# Designing an antibody Fv against a Fibrobacter family 2 glycosyl transferase

A leucine stands out at this site, its hydrocarbon side chain set in a loop between a serine and a glutamate. Beside it lie a histidine-bearing loop, two helices and a short strand. The target is a family 2 glycosyl transferase from Fibrobacter, possibly just one domain of it. All structures and outcomes here are computed, not measured, and real binding may differ.

Target sequence: MISVCMATYNGAKFIREQLKSILLQLSLEDEVIISDDSSTDNTIEIIKSFHDHRIQLFEKKHHSFSHL

Starting Fv: VH: EVQLQQSGTVLARPGASVKMSCEASGYISTGDFVHWLKKRPGQGLEWIGTIATYNGKTSYNQRFKGKAKLTAVTSTSTAYMELSSLTNEDSAVYYCTREPLFDVSTTLEIYWGQGTTLTVSS VL: DIQMTQTTSSLSASLGDRVTISCRASQDIGERITWYQQKPDGTVKLLIYYADTLGSGVPSRFSGSGSGTDYSLTISNLEQEDVANYFCQQSKSFPFTFGGGTKLEIK

A model of the two together, with the target as the first chain:
């Protein structure tokens, strides 16, 4: 079992091809753990649209003091 | 229109093997998951296993390891399941489902075959 | 194995009603749940995926909700064409497992 860890932030332009490339290399029992740093573009929507059971998406909440 | 056509009804004797098929038409995909399911009367659906058509890798429900063997032929868009050492407990309707993984826009579609009935009788 | 439980096996309702069908997982499935509709002729259609996202061409009177272990399918403004068997599937981990189904009838 292989676990691929990724961090994402406002990556909508690239995430589809990046995930596709990773998933093509994995076994059905492997996983991709994605930690999204509160993307404001379509990054999260695109990740969810894969509907691949190997993807484990975790969304981070912005701290109010660090976000403008 | 996407269609999944499964092979026809099978009548078999105990101890035999059967190979059933699931052919997709109406689209060309660079890869999908093909899932195989078992449905017996009075029971819920059981997942048998999955094959990734883009690399031929499989995962099996532990209950079906050694019973089922999944293969796929990309050039004909056809997935196969072979069941071996048949017993009466293998009598069921078997479904294939296909989930296109790549070149999918924003909406998921999961396609279902019509089912293949297997009857094992002595 | 993750067990999926639909405690209601059949449900009878009137046209225009709002019905809710529940599905409970034996452990947290992270919203990795799909709802299917199986019509009396045996054809199966994906209704909802990722707990609350509508499948292609699914009317907006269908909706999904839930998190953790507790999930629901809601049908608003019930129509005659909604007579079907409704079942859930978890896709969090292998083996994939299914609820036993809820058959919906119209009075």
């Amino acid at each position: 079992m292989i676990s691929v860890c990724m961090a994402t932030y406002n990556g909508a332009k690239f995430i589809r091809e990046q995930l596709k490339s990773i998933l093509l290399q994995l076994s059905l029992e492997d996983e991709v753990i994605i930690s999204d740093d509160s993307s404001t573009d379509n990054t999260i929507e695109i990740i969810k649209s894969f509907h691949d059971h190997r993807i484990q998406l975790f969304e981070k909440k912005h701290h109010s003091f660090s976000h403008l | 229109e996407v269609q999944l056509q499964q092979s026809g009804t099978v009548l078999a004797r105990p101890g035999a093997s059967v190979k059933m098929s699931c052919e997709a038409s109406g689209y060309i995909s660079t890869g999908d998951f093909v899932h195989w399911l078992k449905k017996r009367p009075g029971q819920g659906l059981e997942w048998i296993g999955t094959i990734a058509t883009y690399n031929g890798k499989t995962s099996y429900n532990q209950r079906f390891k050694g019973k089922a063997k999944l293969t796929a032929v990309t050039s004909t868009s056809t997935a196969y399941m072979e069941l071996s050492s048949l017993t009466n407990e293998d009598s069921a309707v078997y479904y294939c489902t296909r989930e296109p993984l790549f070149d999918v826009s924003t909406t998921l579609e999961i396609y279902w075959g019509q089912g293949t009935t297997l009857t094992v009788s002595s | 194995d993750i067990q999926m439980t639909q405690t209601t096996s059949s449900l009878s309702a009137s046209l225009g009603d709002r019905v809710t069908i529940s599905c409970r997982a034996s452990q947290d499935i992270g919203e990795r749940i799909t709802w299917y509709q199986q019509k009396p002729d045996g054809t199966v259609k994906l209704l909802i995926y990722y707990a609350d996202t509508l499948g292609s061409g699914v009317p907006s009177r269908f909706s999904g909700s839930g998190s953790g272990t507790d999930y629901s399918l809601t049908i608003s403004n019930l129509e005659q064409e909604d007579v079907a068997n409704y079942f859930c599937q978890q896709s969090k981990s292998f083996p994939f497992t299914f609820g036993g189904g809820t058959k919906l009838e119209i009075k």

Binder residues carry HC for the heavy chain or LC for the light chain, and unprefixed residues belong to the target. Numbering runs sequentially along each chain and follows no antibody scheme. Each step is built on and compared with the current lead, the best design so far.

## CDR-H2 and the L28 loop

As a variant of the starting design, HC K57D is predicted to be a stronger binder. The lysine only rests against S27. The aspartate keeps that contact, also meets L28 and hydrogen bonds to its backbone. A short carboxylate is a good partner for an exposed backbone NH, which probably explains the gain. The swap is carried forward.

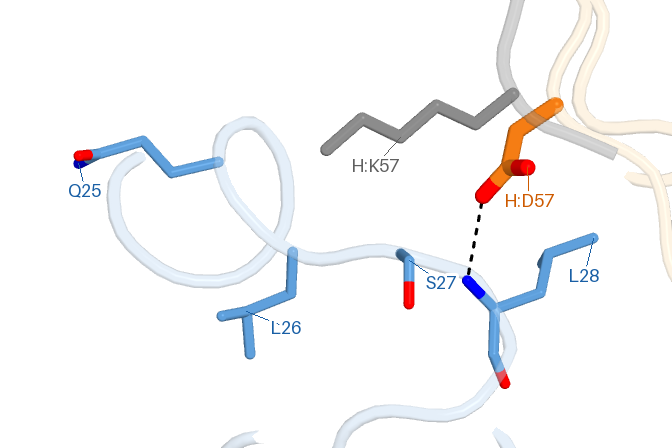
HC K57D beside target S27 and L28, with the old side chain gray, the new one orange and the target's residues blue. The close-ups each come from a single predicted structure, whose polar contacts are dashed; some don't hold up in repeat predictions, and the text doesn't count them.

The HC S59L variant seems, in the model, to bind less strongly than the current lead. Serine touches L28 and hydrogen bonds to E29. Leucine lies against both but has no hydroxyl to offer the carboxylate, and across the interface LC R32 loses its bond to the D52 backbone. Extra hydrocarbon is apparently a poor trade for a polar partner to E29, so serine stays.

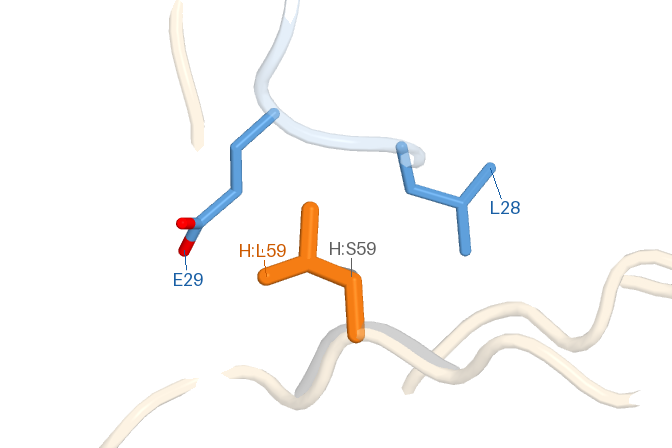
HC S59L with target L28 and E29.

For HC D57L + S59I, the computed outcome is strongly negative for binding. The model cannot place this variant reliably, so its contacts are unknown. Neither new side chain can hydrogen bond, and the likely cost is the loss of the links to both the L28 backbone and E29. Neither swap is kept.

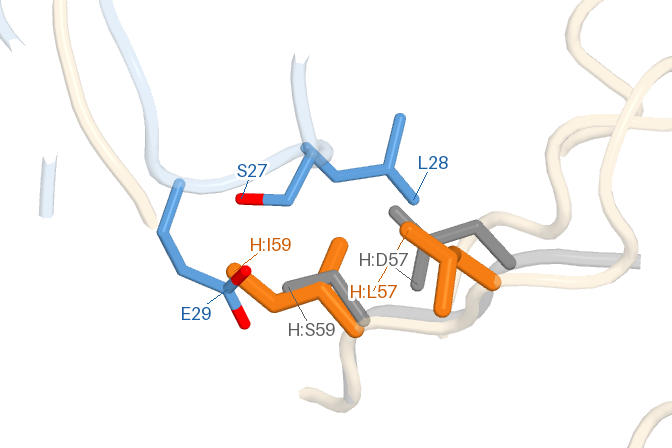
HC D57L + S59I near target S27, L28 and E29.

If we introduce HC A52F + Y54N + S59I, we can expect looser binding. In the current lead, HC A52 only grazes L28, while HC Y54 in the same CDR covers L24 and hydrogen bonds to R54. The variant has no dependable pose. Giving up the tyrosine ring and the serine hydroxyl may both matter, but the three swaps cannot be separated, and the set is dropped.

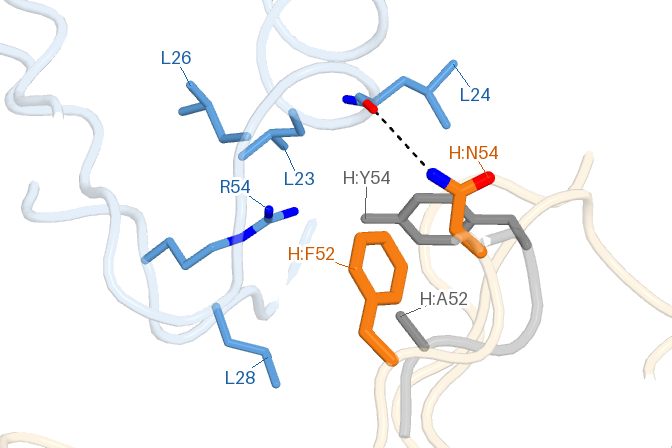
HC Y54N and A52F near target L23, L24, L28 and R54.

## CDR-L1 and the I55 to L57 strand

LC G30N + R32Q is predicted to enhance affinity. The glycine has no steady contact, whereas the asparagine hydrogen bonds to the L57 backbone. The arginine bonds to the backbone of D52 and I55 and leans on H53, while the glutamine only brushes H53, I55 and Q56.

Amides suit the exposed backbone of a strand, so the new bond may outweigh those given up, though neither swap is tested alone. Both join the current lead.

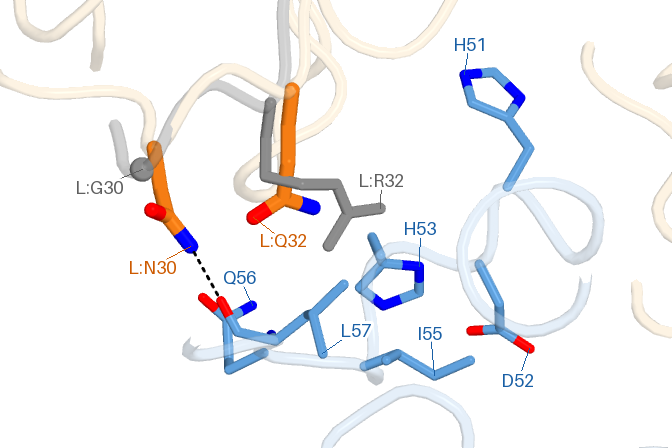
LC R32Q + G30N along target D52, H53, I55, Q56 and L57.

As a variant of the current lead, HC Y54S with LC Q32Y + F94P is predicted to be a much weaker binder. It removes the HC Y54 ring from L24 and the CDR-L3 ring of LC F94 from H53, and puts a bulky tyrosine where the glutamine skims the strand. No reliable pose emerges. Lost ring contacts, crowding or a proline-stiffened loop could each contribute, and none of the swaps is retained.

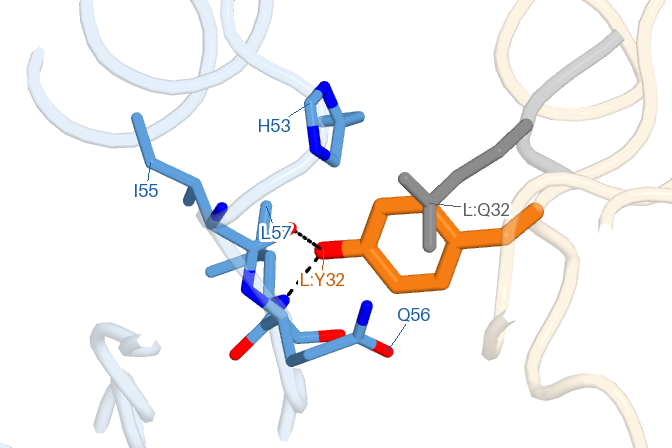
LC Q32Y near target H53, I55, Q56 and L57.

## Around L24, L28 and H53

The HC F33Y + Y54Q variant appears in the prediction to bind less strongly than the current lead. In CDR-H1, the tyrosine keeps the phenylalanine's contacts with L28 and D52 and adds hydrogen bonds to D52 and R54. The glutamine, however, hardly reaches L24, which HC Y54 covers.

The added bonds do not rescue the pair, and it is set aside. Asparagine, serine and glutamine at HC 54 all appear in weaker variants, suggesting that L24 prefers a broad ring, although each comes with other swaps.

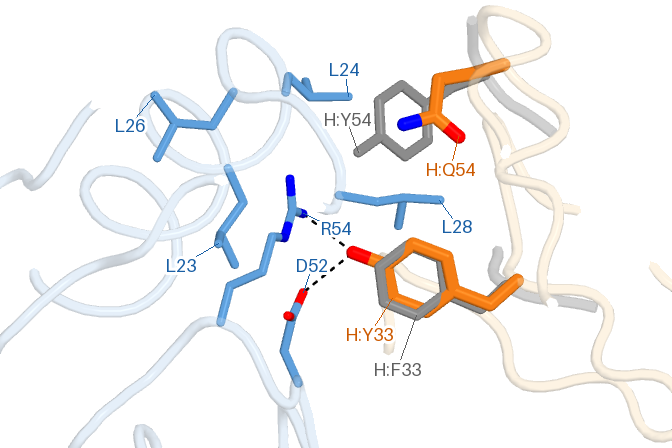
HC F33Y + Y54Q with target L24, L28, D52 and R54.

Computed against the current lead, HC D57Y + LC F96W is sharply negative for binding. Tyrosine replaces the compact carboxylate that holds the L28 backbone, and tryptophan enlarges the CDR-L3 ring lying against H53. The model settles on no trustworthy arrangement, so a lost bond and crowding are only plausible causes. The current lead stands.

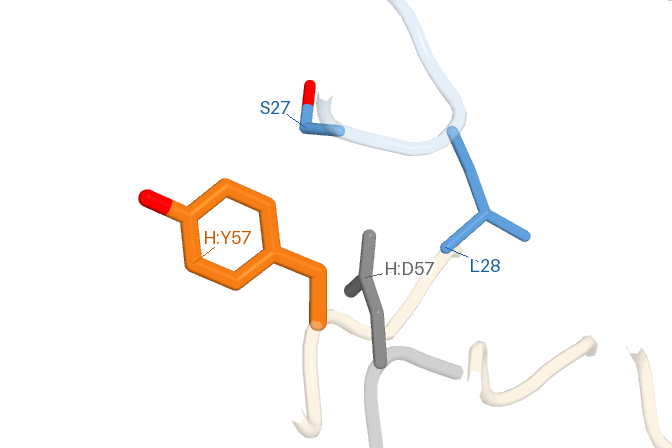
HC D57Y near target S27 and L28.

With HC T50Y + S59I + I110Y, what the model expects is looser binding. In CDR-H2, the tyrosine keeps the threonine's L28 contact and reaches on to touch and hydrogen bond to H53. The isoleucine at HC 59 meets L28 and E29 without the serine's bond. In CDR-H3, HC Y110 gives up the isoleucine's faint touch on H51.

LC Y49 gains contact with S49, but HC F33 leaves D52, and HC D57 loses both S27 and its bond to the L28 backbone. Added bulk may be dislodging CDR-H2 from the loop. The swaps are discarded.

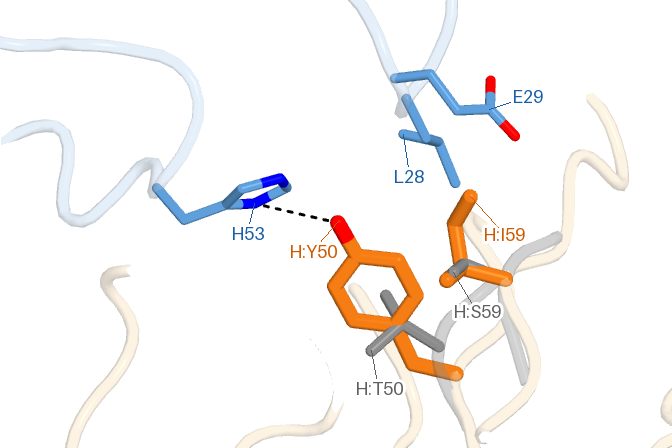
HC S59I and T50Y with target L28, E29 and H53.

HC D57A + LC Y50F is predicted to diminish affinity. Alanine retains only a glancing contact with L28, losing S27 and the backbone bond. In CDR-L2, the phenylalanine stays against K48 and adds L57. Elsewhere, HC I110 settles onto H51, and LC E31 no longer sits near the like-charged E59.

Since those other changes look benign, the missing aspartate is the likelier cause, in keeping with the leucine and tyrosine variants at HC 57. The pair is not adopted.

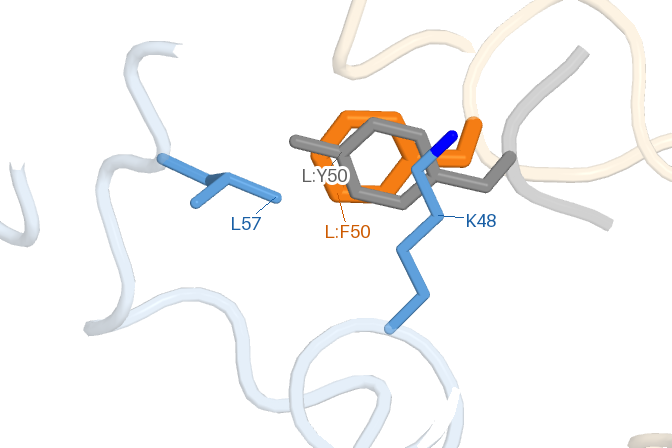
LC Y50F with target K48 and L57.

## CDR-H3 and the helices

As a variant of the current lead, HC D103S + I110G is expected to be about as effective a binder. HC D103 bonds to R16 through its backbone, whereas the serine sits loosely by S49 and F50. The glycine drops the isoleucine's slight contact with H51.

LC T34 also loses a hydrogen bond to H51, but HC A52 closes on L28 and LC D52 forms a salt bridge with K48. Gains and losses may simply cancel, and the current lead is unchanged.

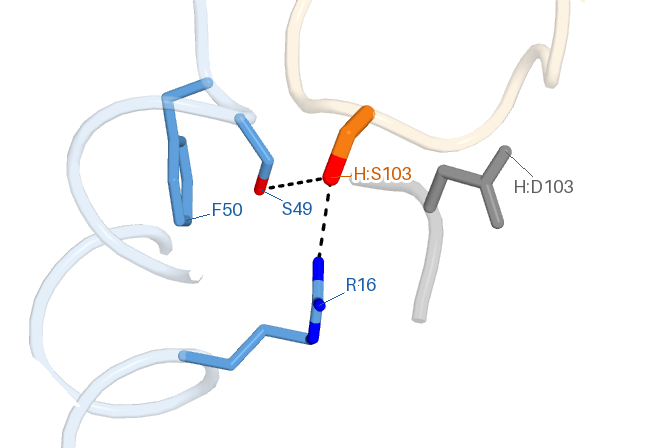
HC D103S near target R16, S49 and F50.

The model suggests that the HC A52F + T106L + L108P variant binds more strongly than the current lead. Where alanine scarcely meets L28, phenylalanine spans L24 and L28, a natural match of ring to leucines. HC L106 brushes R16, while the threonine has no steady contact. The proline keeps the old leucine's contact with H51 and adds S49.

HC D103 now lies against K20 and forms a salt bridge with it, perhaps because proline reshapes CDR-H3, and LC E31 is clear of E59. HC A52F also appears in an earlier, weaker variant, so its value may depend on keeping HC Y54 and HC S59. All three swaps go forward, with the credit shared.

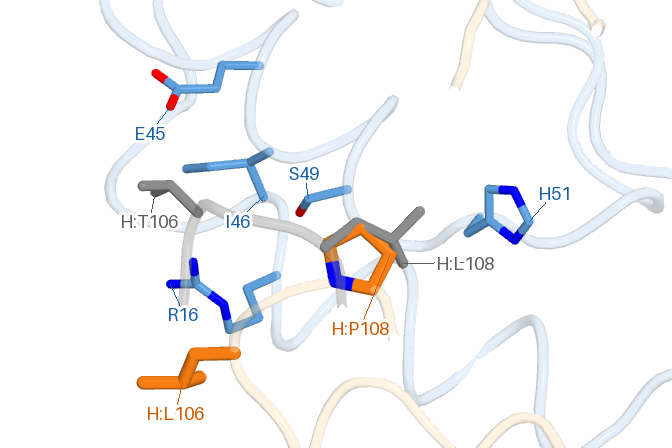
HC L108P and T106L near target R16, S49 and H51.

## The histidine loop and its neighbors

For LC Y49L + F94Y, the computed effect on binding is heavily negative. At framework position LC 49, leucine touches H51 as the tyrosine does. LC Y94 stays on H53 and trades the phenylalanine's nonpolar contact with L28 for hydrogen bonds to the L28 backbone and H53.

The losses lie mostly elsewhere: HC E99 and LC T34 both let go of H51, and LC Q32 loses a bond that it makes to the I55 backbone in the current lead. Accommodating the swaps may shift the binder enough to break this network. Neither is kept.

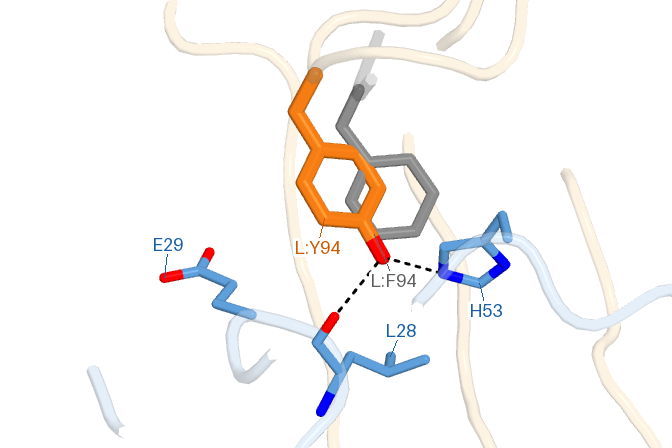
LC F94Y with target L28, E29 and H53.

If we introduce HC F52M + LC F96P, we should see far looser binding in the model. A flexible methionine replaces the ring spanning L24 and L28, and proline replaces a ring against H53. With no credible pose to inspect, the loss of these flat surfaces is a reasonable guess at the cause. Both phenylalanines remain.

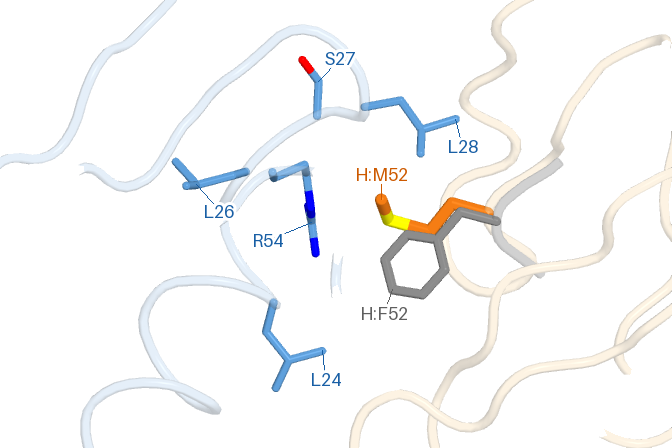
HC F52M near target L24, L28 and R54.

HC T50E + P108F with LC S91R is expected to diminish affinity greatly. The glutamate keeps the L28 contact and, like tyrosine before it, adds contact and a hydrogen bond with H53. HC F108 holds H51 but loses the proline's contact with S49. In CDR-L3, arginine skims H53 no more closely than serine does.

Meanwhile the bonds from HC E99 to H51 and from LC Q32 to the I55 backbone break, and HC D103 no longer rests on K20. Larger side chains, including new charges with no salt bridge to the target, may disturb the fit. The set is dropped.

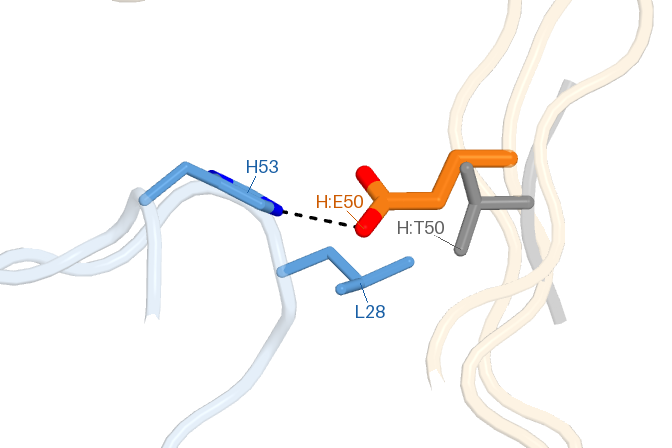
HC T50E with target L28 and H53.

As a variant of the current lead, HC F33L + V104D is predicted to be a stronger binder. Leucine only lightly touches L28 and D52, where the phenylalanine sits firmly. The aspartate just reaches R16, while the valine has no steady contact.

These direct contacts explain little. The gain may come from neighbors settling: HC T30 now touches and hydrogen bonds to K20, and the HC S105 backbone bonds to R16, although HC D103 loses its close fit against K20. An acid near R16 may also be electrostatically favorable. Both swaps are carried forward.

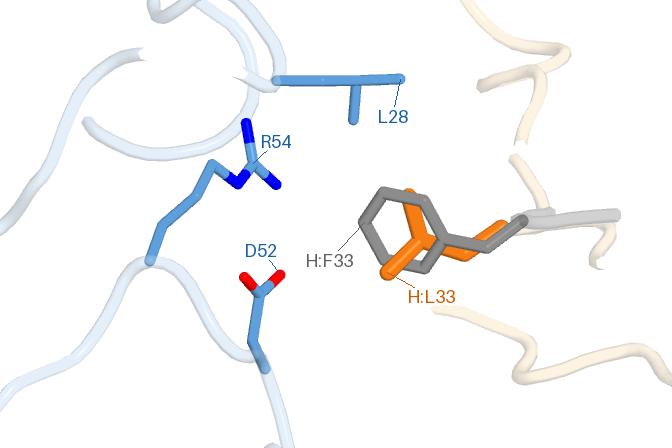
HC F33L with target L28, D52 and R54.

In the prediction, the HC E99N + P100I variant seems to bind more strongly than the current lead. The glutamate hydrogen bonds to H51, whereas the shorter, neutral asparagine bonds to the backbone at F50 and H51. Neither residue at HC 100 steadily touches the target, so any effect there is probably on the shape of CDR-H3.

HC L33 and HC L101 now press against D52, and HC F102 against K20, while HC T30 withdraws from K20 and L24. The loop appears to seat more closely, perhaps helped by removing an acid near D52. The pair is adopted.

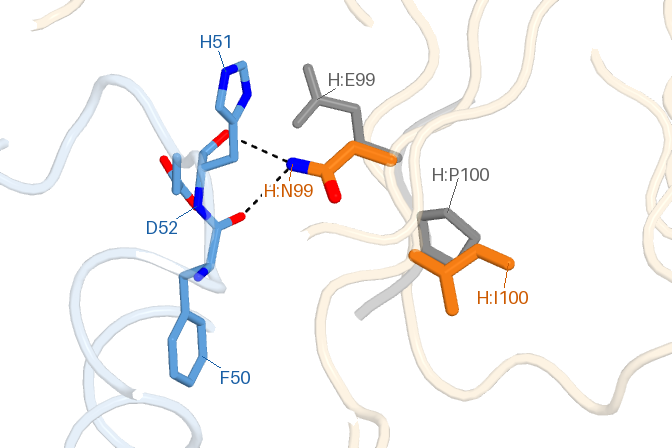
HC E99N + P100I near target F50, H51 and D52.

Computed against the current lead, HC N99P with LC Y50R + S91K is strongly negative for binding. The Fv docks differently. Proline cannot make the asparagine's bonds to the F50 and H51 backbone and ends up on L28. LC R50 leaves the tyrosine's place on K48 and L57 to touch I2 and form salt bridges with E29 and D30. LC K91 grazes L24, Q25 and L26, where the serine grazes H51 and H53.

Lost backbone bonds and a positive charge facing K48 plausibly disfavor the original pose, and the new salt bridges do not compensate. These swaps are not kept.

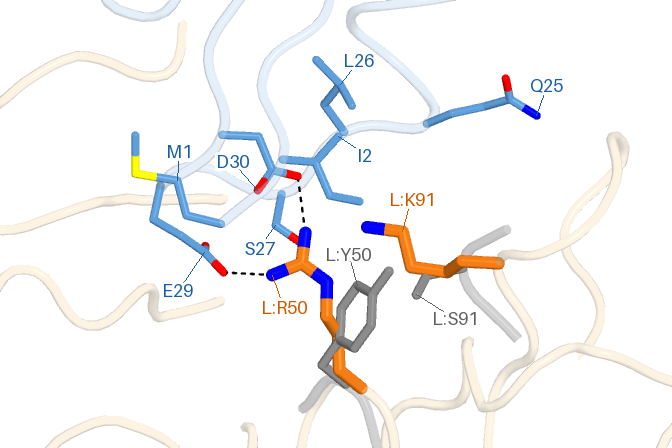
LC Y50R and S91K near target I2, Q25, L26, E29 and D30, with the old binder laid onto the new pose.

## The resulting complex

The best design overall is the lead reached with HC E99N + P100I. It carries HC F33L + A52F + K57D + E99N + P100I + V104D + T106L + L108P and LC G30N + R32Q. It is predicted to bind far more strongly than the starting Fv, with a confidently modelled interface.

Final Fv: VH: EVQLQQSGTVLARPGASVKMSCEASGYISTGDLVHWLKKRPGQGLEWIGTIFTYNGDTSYNQRFKGKAKLTAVTSTSTAYMELSSLTNEDSAVYYCTRNILFDDSLTPEIYWGQGTTLTVSS VL: DIQMTQTTSSLSASLGDRVTISCRASQDINEQITWYQQKPDGTVKLLIYYADTLGSGVPSRFSGSGSGTDYSLTISNLEQEDVANYFCQQSKSFPFTFGGGTKLEIK

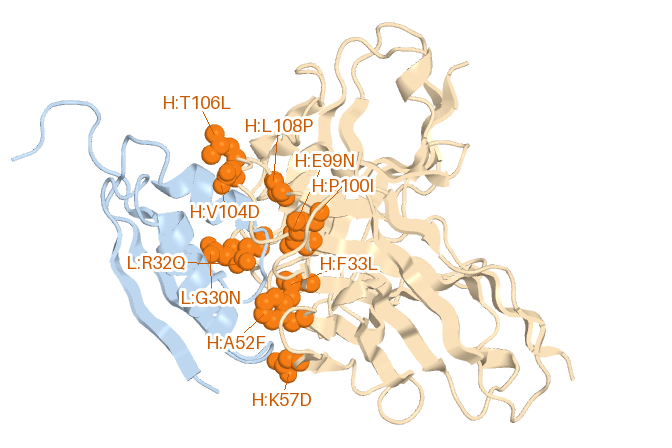
The whole final complex, with the target pale blue, the binder pale orange and the side chains that differ from the start as orange spheres.

## What this target wants

The predictions favor nonpolar cover for L24 and L28, with small polar groups alongside. HC F52 spans both leucines, HC Y54 covers L24, and a compact HC T50 meets L28. Aspartate at HC 57 bonds to the L28 backbone, and serine at HC 59 bonds to E29. These last two preferences are the best supported, since each position is tested by a lone swap.

At the histidine loop and strand, the predictions favor amides that reach the backbone: HC N99 for F50 and H51, and LC N30 for L57. LC T34 bonds to H51 and LC K92 to Q56. The rings of LC F94 and LC F96 sit against H53, and those of LC Y49 and LC Y50 against K48. CDR-H3 supplies nonpolar contact along the helices, with HC L101 on F50, HC F102 on K20, L23, L24 and F50, HC L106 on E45 and I46, and HC P108 on S49 and H51. Its backbone holds R16 at HC 103 and HC 105.

On this evidence, avoid hydrophobic replacements at HC 57 and HC 59. Grouped swaps also argue, less directly, against removing the ring at HC 54, enlarging HC 50, putting proline or larger rings at LC 94 and LC 96, and adding positive charge at LC 50 or LC 91. A new hydrogen bond to H53 is not enough: every swap that adds one belongs to a variant that loses established bonds elsewhere and is predicted to bind more weakly.